Our starting design is a nanobody (VHH) set against a putative inner membrane or exported protein from Gammaproteobacteria, possibly just one domain of it. Every structure and binding effect here is a computational prediction, with nothing measured in a laboratory.

Target: MSMTADKLAGLLESKGMTIFTRVKHSDSAKKVGVELRPTELIIFGNPKVGSPLMACNQSVAIDLPQKALIMEDDQGEVWLVYNSPSYLAARHHIEGCDKVLSKVEGALANFAKGATQ

Starting nanobody: QVQLQESGGGLVQPGGSLRLSCAASGRISSDYAVSWFRQAPGKEREFVAVASLGGGRTFYADSVQGRFTVSRDDAKNTVYLQMNSLKPEDTAVYYCAITPSGIVIIRVGYWGQGTQVTVSA

Here is the predicted structure of the unmutated complex.
Amino acid sequence: MSMTADKLAGLLESKGMTIFTRVKHSDSAKKVGVELRPTELIIFGNPKVGSPLMACNQSVAIDLPQKALIMEDDQGEVWLVYNSPSYLAARHHIEGCDKVLSKVEGALANFAKGATQ
Amino acid sequence: QVQLQESGGGLVQPGGSLRLSCAASGRISSDYAVSWFRQAPGKEREFVAVASLGGGRTFYADSVQGRFTVSRDDAKNTVYLQMNSLKPEDTAVYYCAITPSGIVIIRVGYWGQGTQVTVSA
Repeated sequence: MSMTADKLAGLLESKGMTIFTRVKHSDSAKKVGVELRPTELIIFGNPKVGSPLMACNQSVAIDLPQKALIMEDDQGEVWLVYNSPSYLAARHHIEGCDKVLSKVEGALANFAKGATQ
Repeated sequence: QVQLQESGGGLVQPGGSLRLSCAASGRISSDYAVSWFRQAPGKEREFVAVASLGGGRTFYADSVQGRFTVSRDDAKNTVYLQMNSLKPEDTAVYYCAITPSGIVIIRVGYWGQGTQVTVSA
């Protein structure tokens, strides 16, 4: 669990991304007496990536910076989850910007592959 | 959980065509999107295409625009990537991913082998 999250954070930093915060949801849940399987959200970004996307439609900023969730299921398997740029484009009615969207798709997929190998 | 199996790759001459299949082994909701990626030796994984039902965005990488088309057959629980006018630079292993409810979900350590496409004379 923590190994995958640390690996992703390292990959993000090596590619010039800023780690804004790591939200350890399961630690916070424990403080209020709720048992939650390991659950961590990494919030990351770079103006070079996020600004072009916001220029496509400013409202996408509510879903930025990008974030990845690392979680353990009830069988101990580890999962990495992130919002699809296709979904973000649909949610915010972005009708152009295919080049920007394709670049974000590829970048997220590469980070995810690197962290989950 | 939905398991995906890519197939349909092979050796083809420049200018030829291939149709890749992405077969799902689980239940797929009507609001999913399917993404295709490829990876050539020594290169990072590259986005190829995404197709979504209804309200989602469908778009293609510049390098394949006009040559590749994504389609689906709901009765067979299968998505296709039709690749026309193939070029040597399209040589890669191709992968599909399904994004139910707008998220990409990846199980650590479980990467499919993809399907190899080789374009050469």

Numbering runs sequentially along each chain, not by an antibody scheme. The binder's CDR3, from Gly102 to Val108, lies along a target strand, pairing backbone to backbone with Ser84, Tyr82, Leu80 and Val78. In CDR2, Val50, Arg57 and Phe59 gather around the target's Ser86. Framework residues, including Phe37, Arg45, Phe47 and Trp111, rest on the target's last helix. Mutations always refer to the binder.

What would you expect if R107V were applied to this design?

Prediction: Expect much weaker binding, likely. In CDR3, Arg107 lies against the target's Glu77 and Trp79; with valine, the nanobody cannot be placed reliably. A short, branched side chain probably cannot cover the tryptophan ring or complement the nearby acid as arginine does.

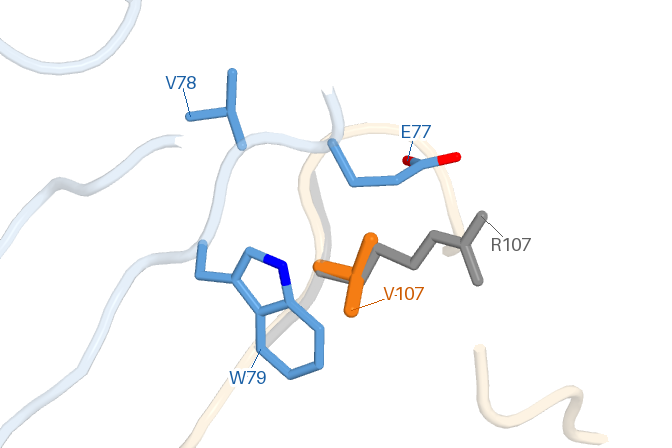
R107V beside the target's Glu77, Val78 and Trp79, with the old side chain gray, the new one orange and target residues blue. In every panel, a dashed line is a polar contact in that particular model; the description keeps to bonds found in a majority of the models.

Suppose the best design so far acquires I103L. Which direction does binding move?

Prediction: Probably nowhere. This CDR3 residue rests on the target's Val81 as either isoleucine or leucine, so the exact branching seems unimportant. We keep isoleucine.

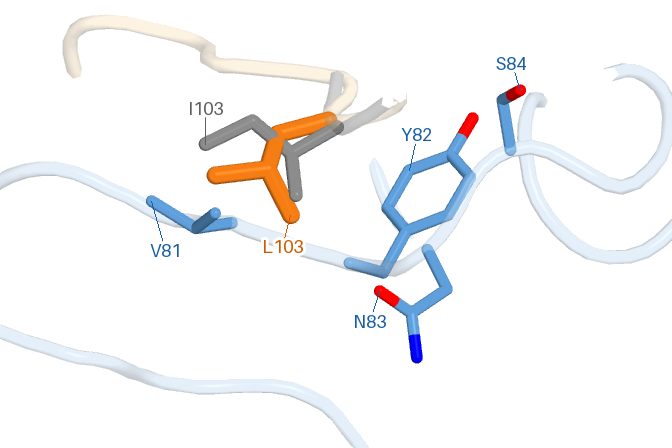
I103L with the target's Val81, Tyr82, Asn83 and Ser84.

Is binding gained or reduced with V104I, I106Y, R107T and Y110W together?

Prediction: Greatly reduced. No dependable complex emerges. Originally, Val104 and Ile106 pair with the target's Tyr82 and Leu80, Arg107 covers Trp79, and Tyr110 grazes Glu77. Losing the arginine could be enough, given R107V, but these CDR3 mutations cannot be judged separately.

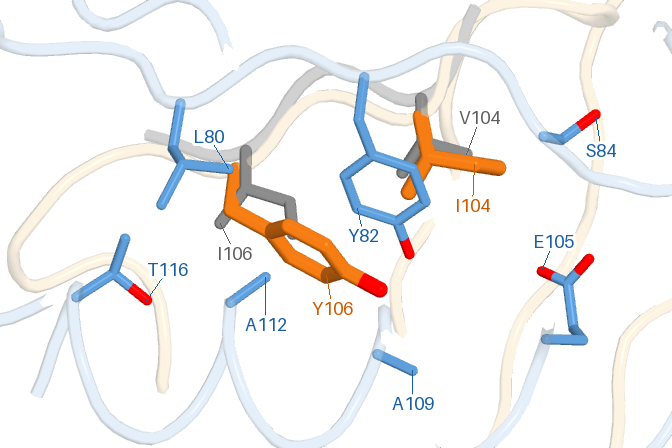
I106Y and V104I among the target's Leu80, Tyr82, Ser84 and Ala112.

What would you expect from R57L, T99S, V104T and R107K combined?

Prediction: Expect far weaker binding. The binder finds no convincing position. Leucine cannot reproduce Arg57's salt bridge to the target's Asp98 or its side-chain hydrogen bonds, while threonine puts a hydroxyl where Val104 meets Tyr82. Lysine keeps the charge at 107, and Thr99 only brushes the target. Blame may be shared.

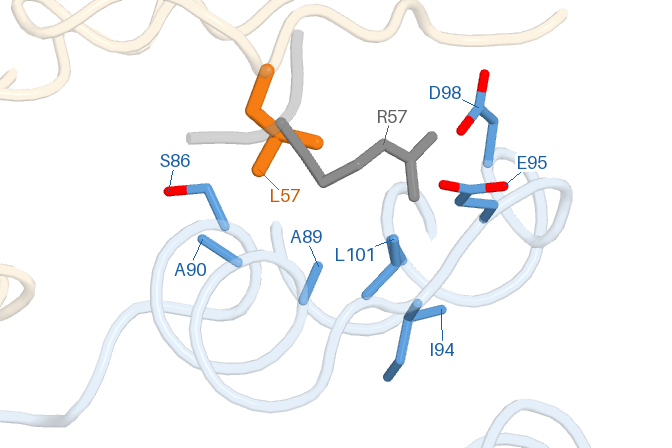
R57L with the target's Ser86, Ala89, Ile94 and Asp98.

If the best design so far takes on I106E, which way does binding go?

Prediction: Steeply downward, most likely. Ile106 pairs with the target's Leu80 backbone and leans on Thr116; with glutamate, the arrangement becomes uncertain. Burying a charge in this largely nonpolar spot is plausibly too costly.

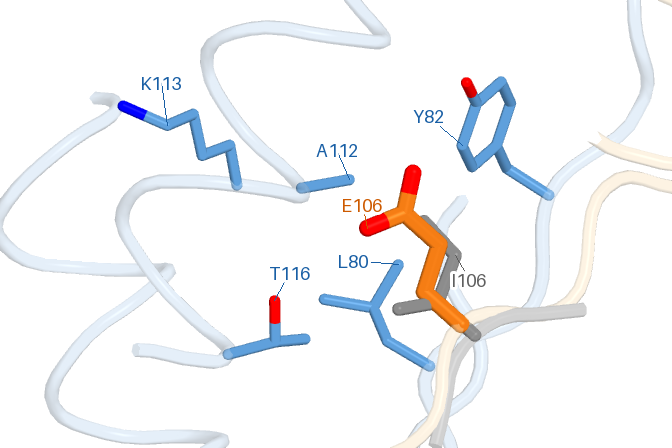
I106E amid the target's Leu80, Tyr82, Ala112 and Thr116.

Is binding gained or reduced with T99S alone?

Prediction: Gained. At the base of CDR3, threonine and serine both just graze the target's Ser84, and the binder's Trp111 loses its packing against Thr116. These contacts do not explain the improvement. We carry T99S forward.

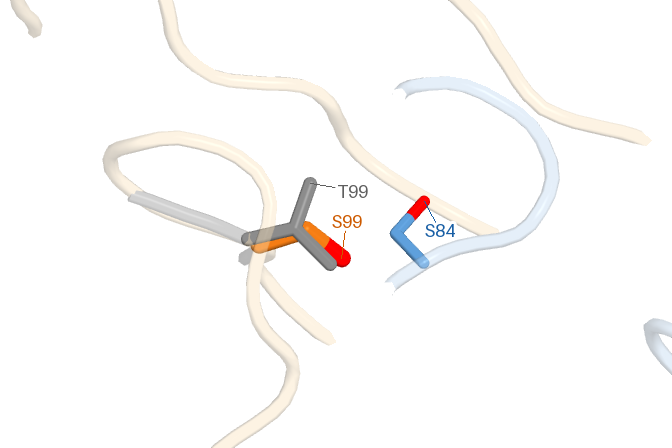
T99S near the target's Ser84.

What would you expect if R57N were applied next?

Prediction: Expect much weaker binding, probably. Arg57 reaches from CDR2 to hydrogen-bond with the target's Ile94 and Gly96 backbone and form a salt bridge with Asp98. Asparagine holds no lasting contact. The binder's Val50 and Phe59 also leave Ser86, and its Glu44 loses a salt bridge to the target's Lys15. Arginine's length and charge appear to anchor this region.

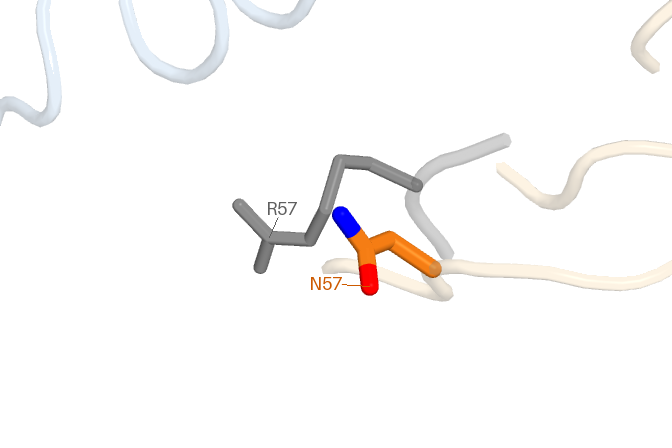
R57N, with the old binder laid onto the new pose and no target residue near enough to draw.

Imagine the best design so far with A33D, F59K, G102Q and I103P. Where does binding move?

Prediction: Sharply downward, most likely. The model cannot settle on a complex. Lysine replaces the Phe59 ring lying on the target's Leu101, glutamine adds bulk where Gly102 pairs with Ser84, and proline constrains the backbone beside Val81. Ala33, in CDR1, has no steady contact to lose. No single cause can be picked out.

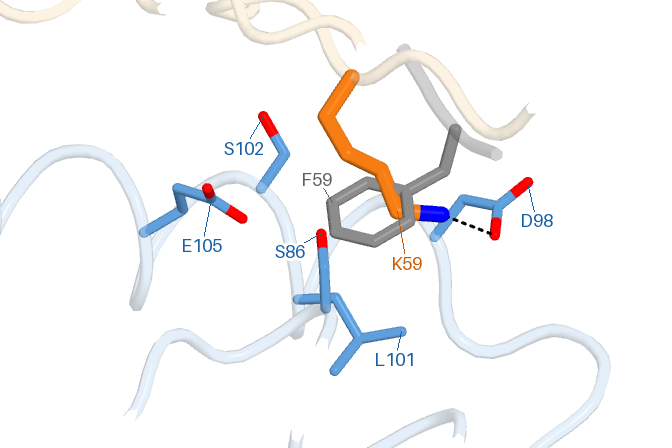
F59K with the target's Ser86, Asp98, Leu101 and Glu105.

Is binding gained or reduced with G102A, I103A, I105L and R107D?

Prediction: Reduced, by a wide margin. All fall in the paired stretch of CDR3, and the mutant has no trustworthy placement. Arg107 now has a salt bridge to the target's Glu77, which aspartate would repel, and alanine at 103 offers Val81 less surface. Both are suspects, though neither is isolated.

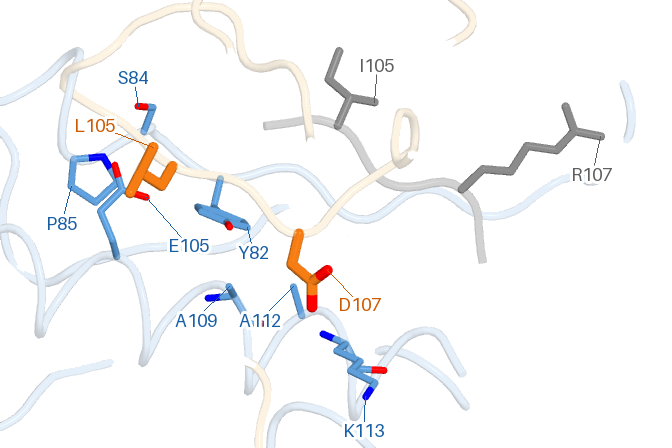
I105L and R107D, with the mutant laid onto the earlier design's pose and the target's Tyr82, Ser84, Ala109 and Ala112 drawn.

What would you expect from V50I?

Prediction: Expect weaker binding, likely. Val50 in CDR2 sits against the target's Ser86, whereas isoleucine meets Glu105 instead. The binder's Arg57 loses a hydrogen bond to Ser86 and its contact with Ala89, and Phe47 shifts from the target's Ser102 to Gly106. The extra carbon seems to nudge a close fit out of place.

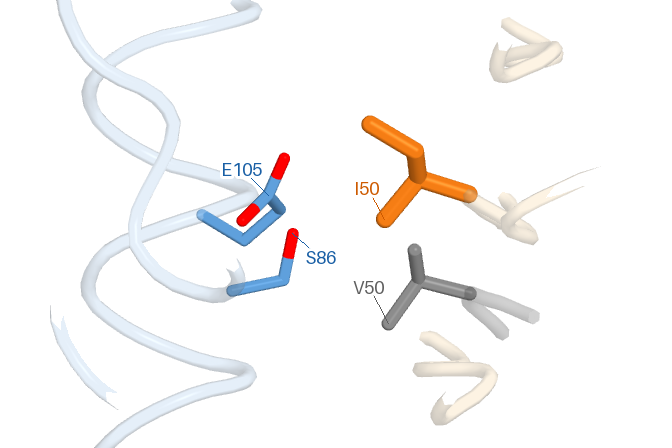
V50I with the target's Ser86 and Glu105.

Should the best design so far acquire P100L, which direction would binding take?

Prediction: Upward, most likely. Neither residue touches the target steadily, and the binder's Arg107 even loses its salt bridge with Glu77. Removing proline's constraint may help CDR3 settle, but the contacts cannot tell us. P100L joins T99S.

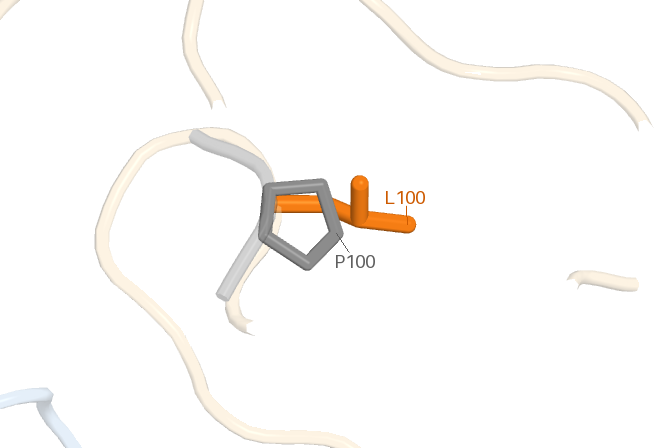
P100L, with no target residue close enough to show.

Is binding gained or reduced with S52N, G56E, F59K and I105L?

Prediction: Heavily reduced. No credible binding arrangement is found. In CDR2, Ser52 and Gly56 skim the target near Ser86, so larger residues might crowd it, and lysine again removes the Phe59 ring. The share due to I105L, over in CDR3, cannot be read from this mutant.

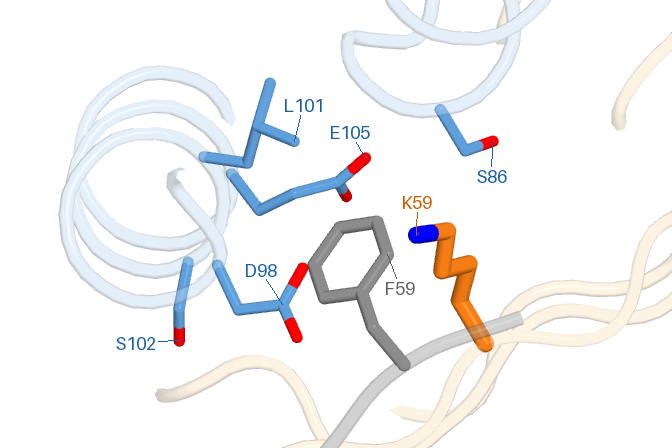
F59K beside the target's Ser86, Leu101, Ser102 and Glu105.

What would you expect, then, from I105L by itself?

Prediction: Expect roughly unchanged binding. Leucine covers the target's Trp79 and Val81 as isoleucine does. That suggests the other mutations drove the losses in the combinations containing it. Isoleucine stays.

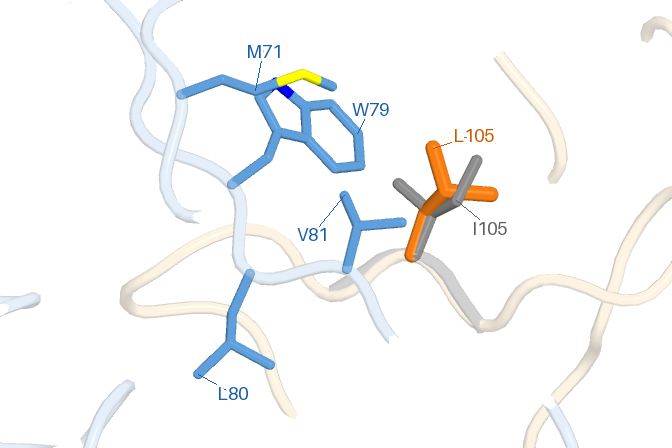
I105L with the target's Met71, Trp79, Leu80 and Val81.

Suppose the best design so far acquires L53W, I103M, I106Y and V108S. Which way does binding move?

Prediction: Upward, most likely. Tyr106 preserves the backbone pairing with the target's Leu80 and trades contact with Thr116 for packing on Tyr82 and Ala112, plus a hydrogen bond to Tyr82. Met103 still meets Val81, Ser108 keeps Val78 and Thr116 but leaves Thr4, and position 53 in CDR2 remains without steady contact.

Tyrosine is an appealing explanation, since it brings a ring and a hydroxyl without glutamate's charge. Yet it is never tried alone, and it also appears in the poorly performing mutant with R107T. We carry all four mutations forward.

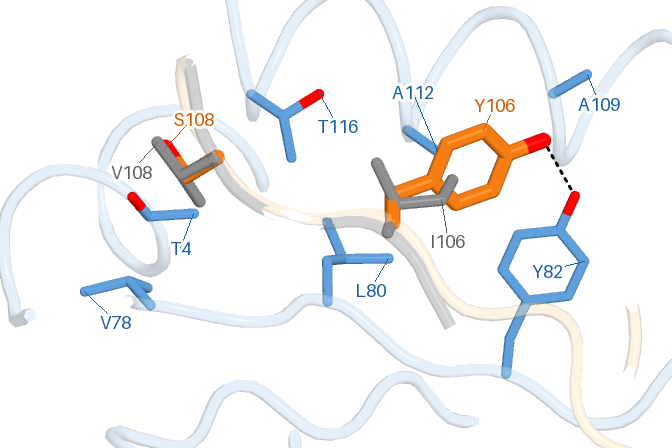
I106Y and V108S with the target's Val78, Leu80, Tyr82, Ala112 and Thr116.

Is binding gained or reduced with I105L in this new background?

Prediction: Neither; it is about the same. Leucine again lies on the target's Trp79 and Val81. The binder's Gly102 adds a hydrogen bond to Ser84, while Ser108 lets go of Val78 and Thr116, perhaps offsetting it. We retain isoleucine.

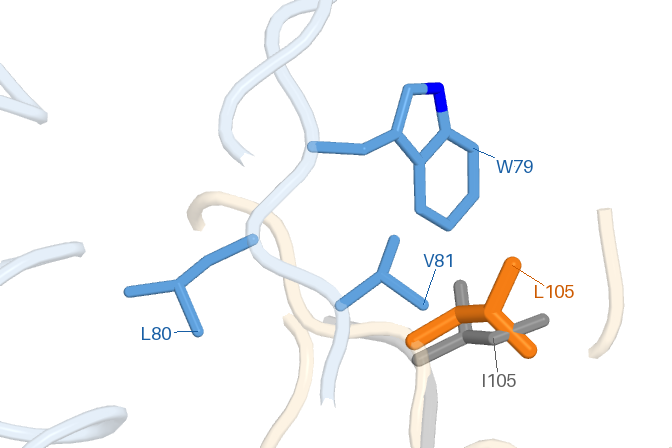
I105L against the target's Trp79, Leu80 and Val81.

What would you expect if G55E were applied?

Prediction: Expect little change in binding. Gly55 in CDR2 only skirts the target's Tyr87 and Ala90. Glutamate reaches Tyr87 and packs there but forms no salt bridge, and this peripheral contact apparently adds little. Glycine remains.

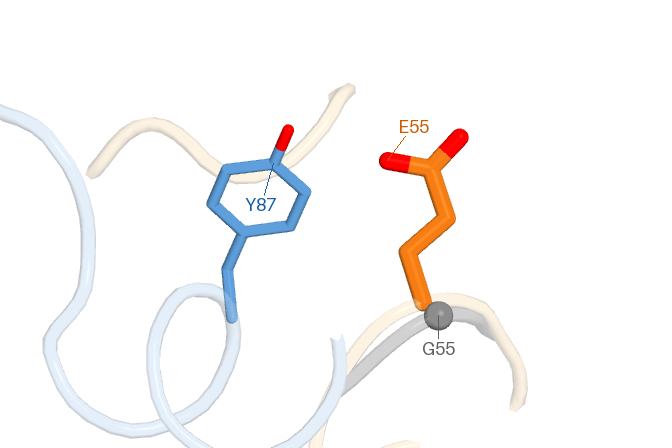
G55E next to the target's Tyr87.

If the best design so far acquires F59L, which direction does binding move?

Prediction: Downward, most likely. Phe59 spans the target's Ser86, Leu101 and Glu105. Leucine keeps Ser86 and Leu101 but exchanges Glu105 for Asp98, and the binder's Arg57 loses a hydrogen bond to Ser86 while picking up Ala90. A flat ring seems to fill this space better, consistent with the losses in both F59K combinations.

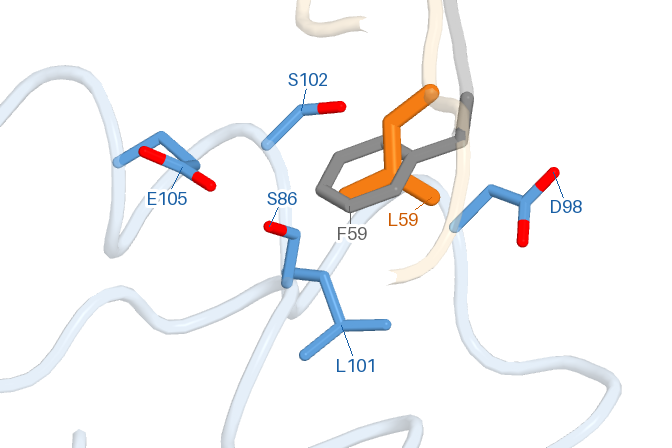
F59L with the target's Ser86, Asp98, Leu101 and Glu105.

The best design overall carries L53W, T99S, P100L, I103M, I106Y and V108S. It is predicted to bind far better than the starting nanobody, with a confidently modelled interface.

Final nanobody: QVQLQESGGGLVQPGGSLRLSCAASGRISSDYAVSWFRQAPGKEREFVAVASWGGGRTFYADSVQGRFTVSRDDAKNTVYLQMNSLKPEDTAVYYCAISLSGMVIYRSGYWGQGTQVTVSA

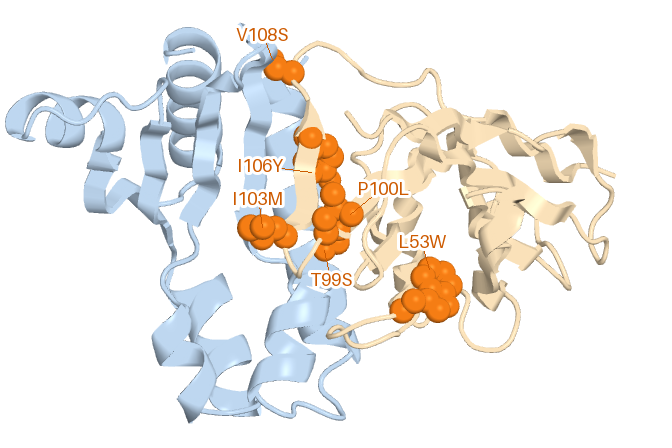
The whole final complex, with the target pale blue, the binder pale orange and side chains that differ from the start as orange spheres.

So what does this target want? The predictions favor a CDR3 that pairs with the strand from the target's Val78 to Ser84. Binder positions 103 and 105 accept similar hydrophobic side chains over Val81 and Trp79. Position 106 suits isoleucine or, in the final combination, tyrosine. Arginine is favored at 107, apparently for more than its salt bridge, which can disappear without evident cost. Just ahead of this stretch, Ser99 and Leu100 each improve predicted binding for reasons the contacts leave open.

In CDR2, the predictions favor Arg57 reaching the target's Asp98 and neighboring backbone, a compact Val50 against Ser86, and an aromatic Phe59 over Leu101 and Glu105. Framework contacts complete the modelled interface, though no mutant tests them: Phe37, Arg45, Phe47 and Trp111 on the last helix, with Glu44 and Asp62 meeting the target's Lys15 and Lys99.

They argue against shortening either Arg57 or Arg107, placing an acid at 106, enlarging Val50 or giving up the ring at 59.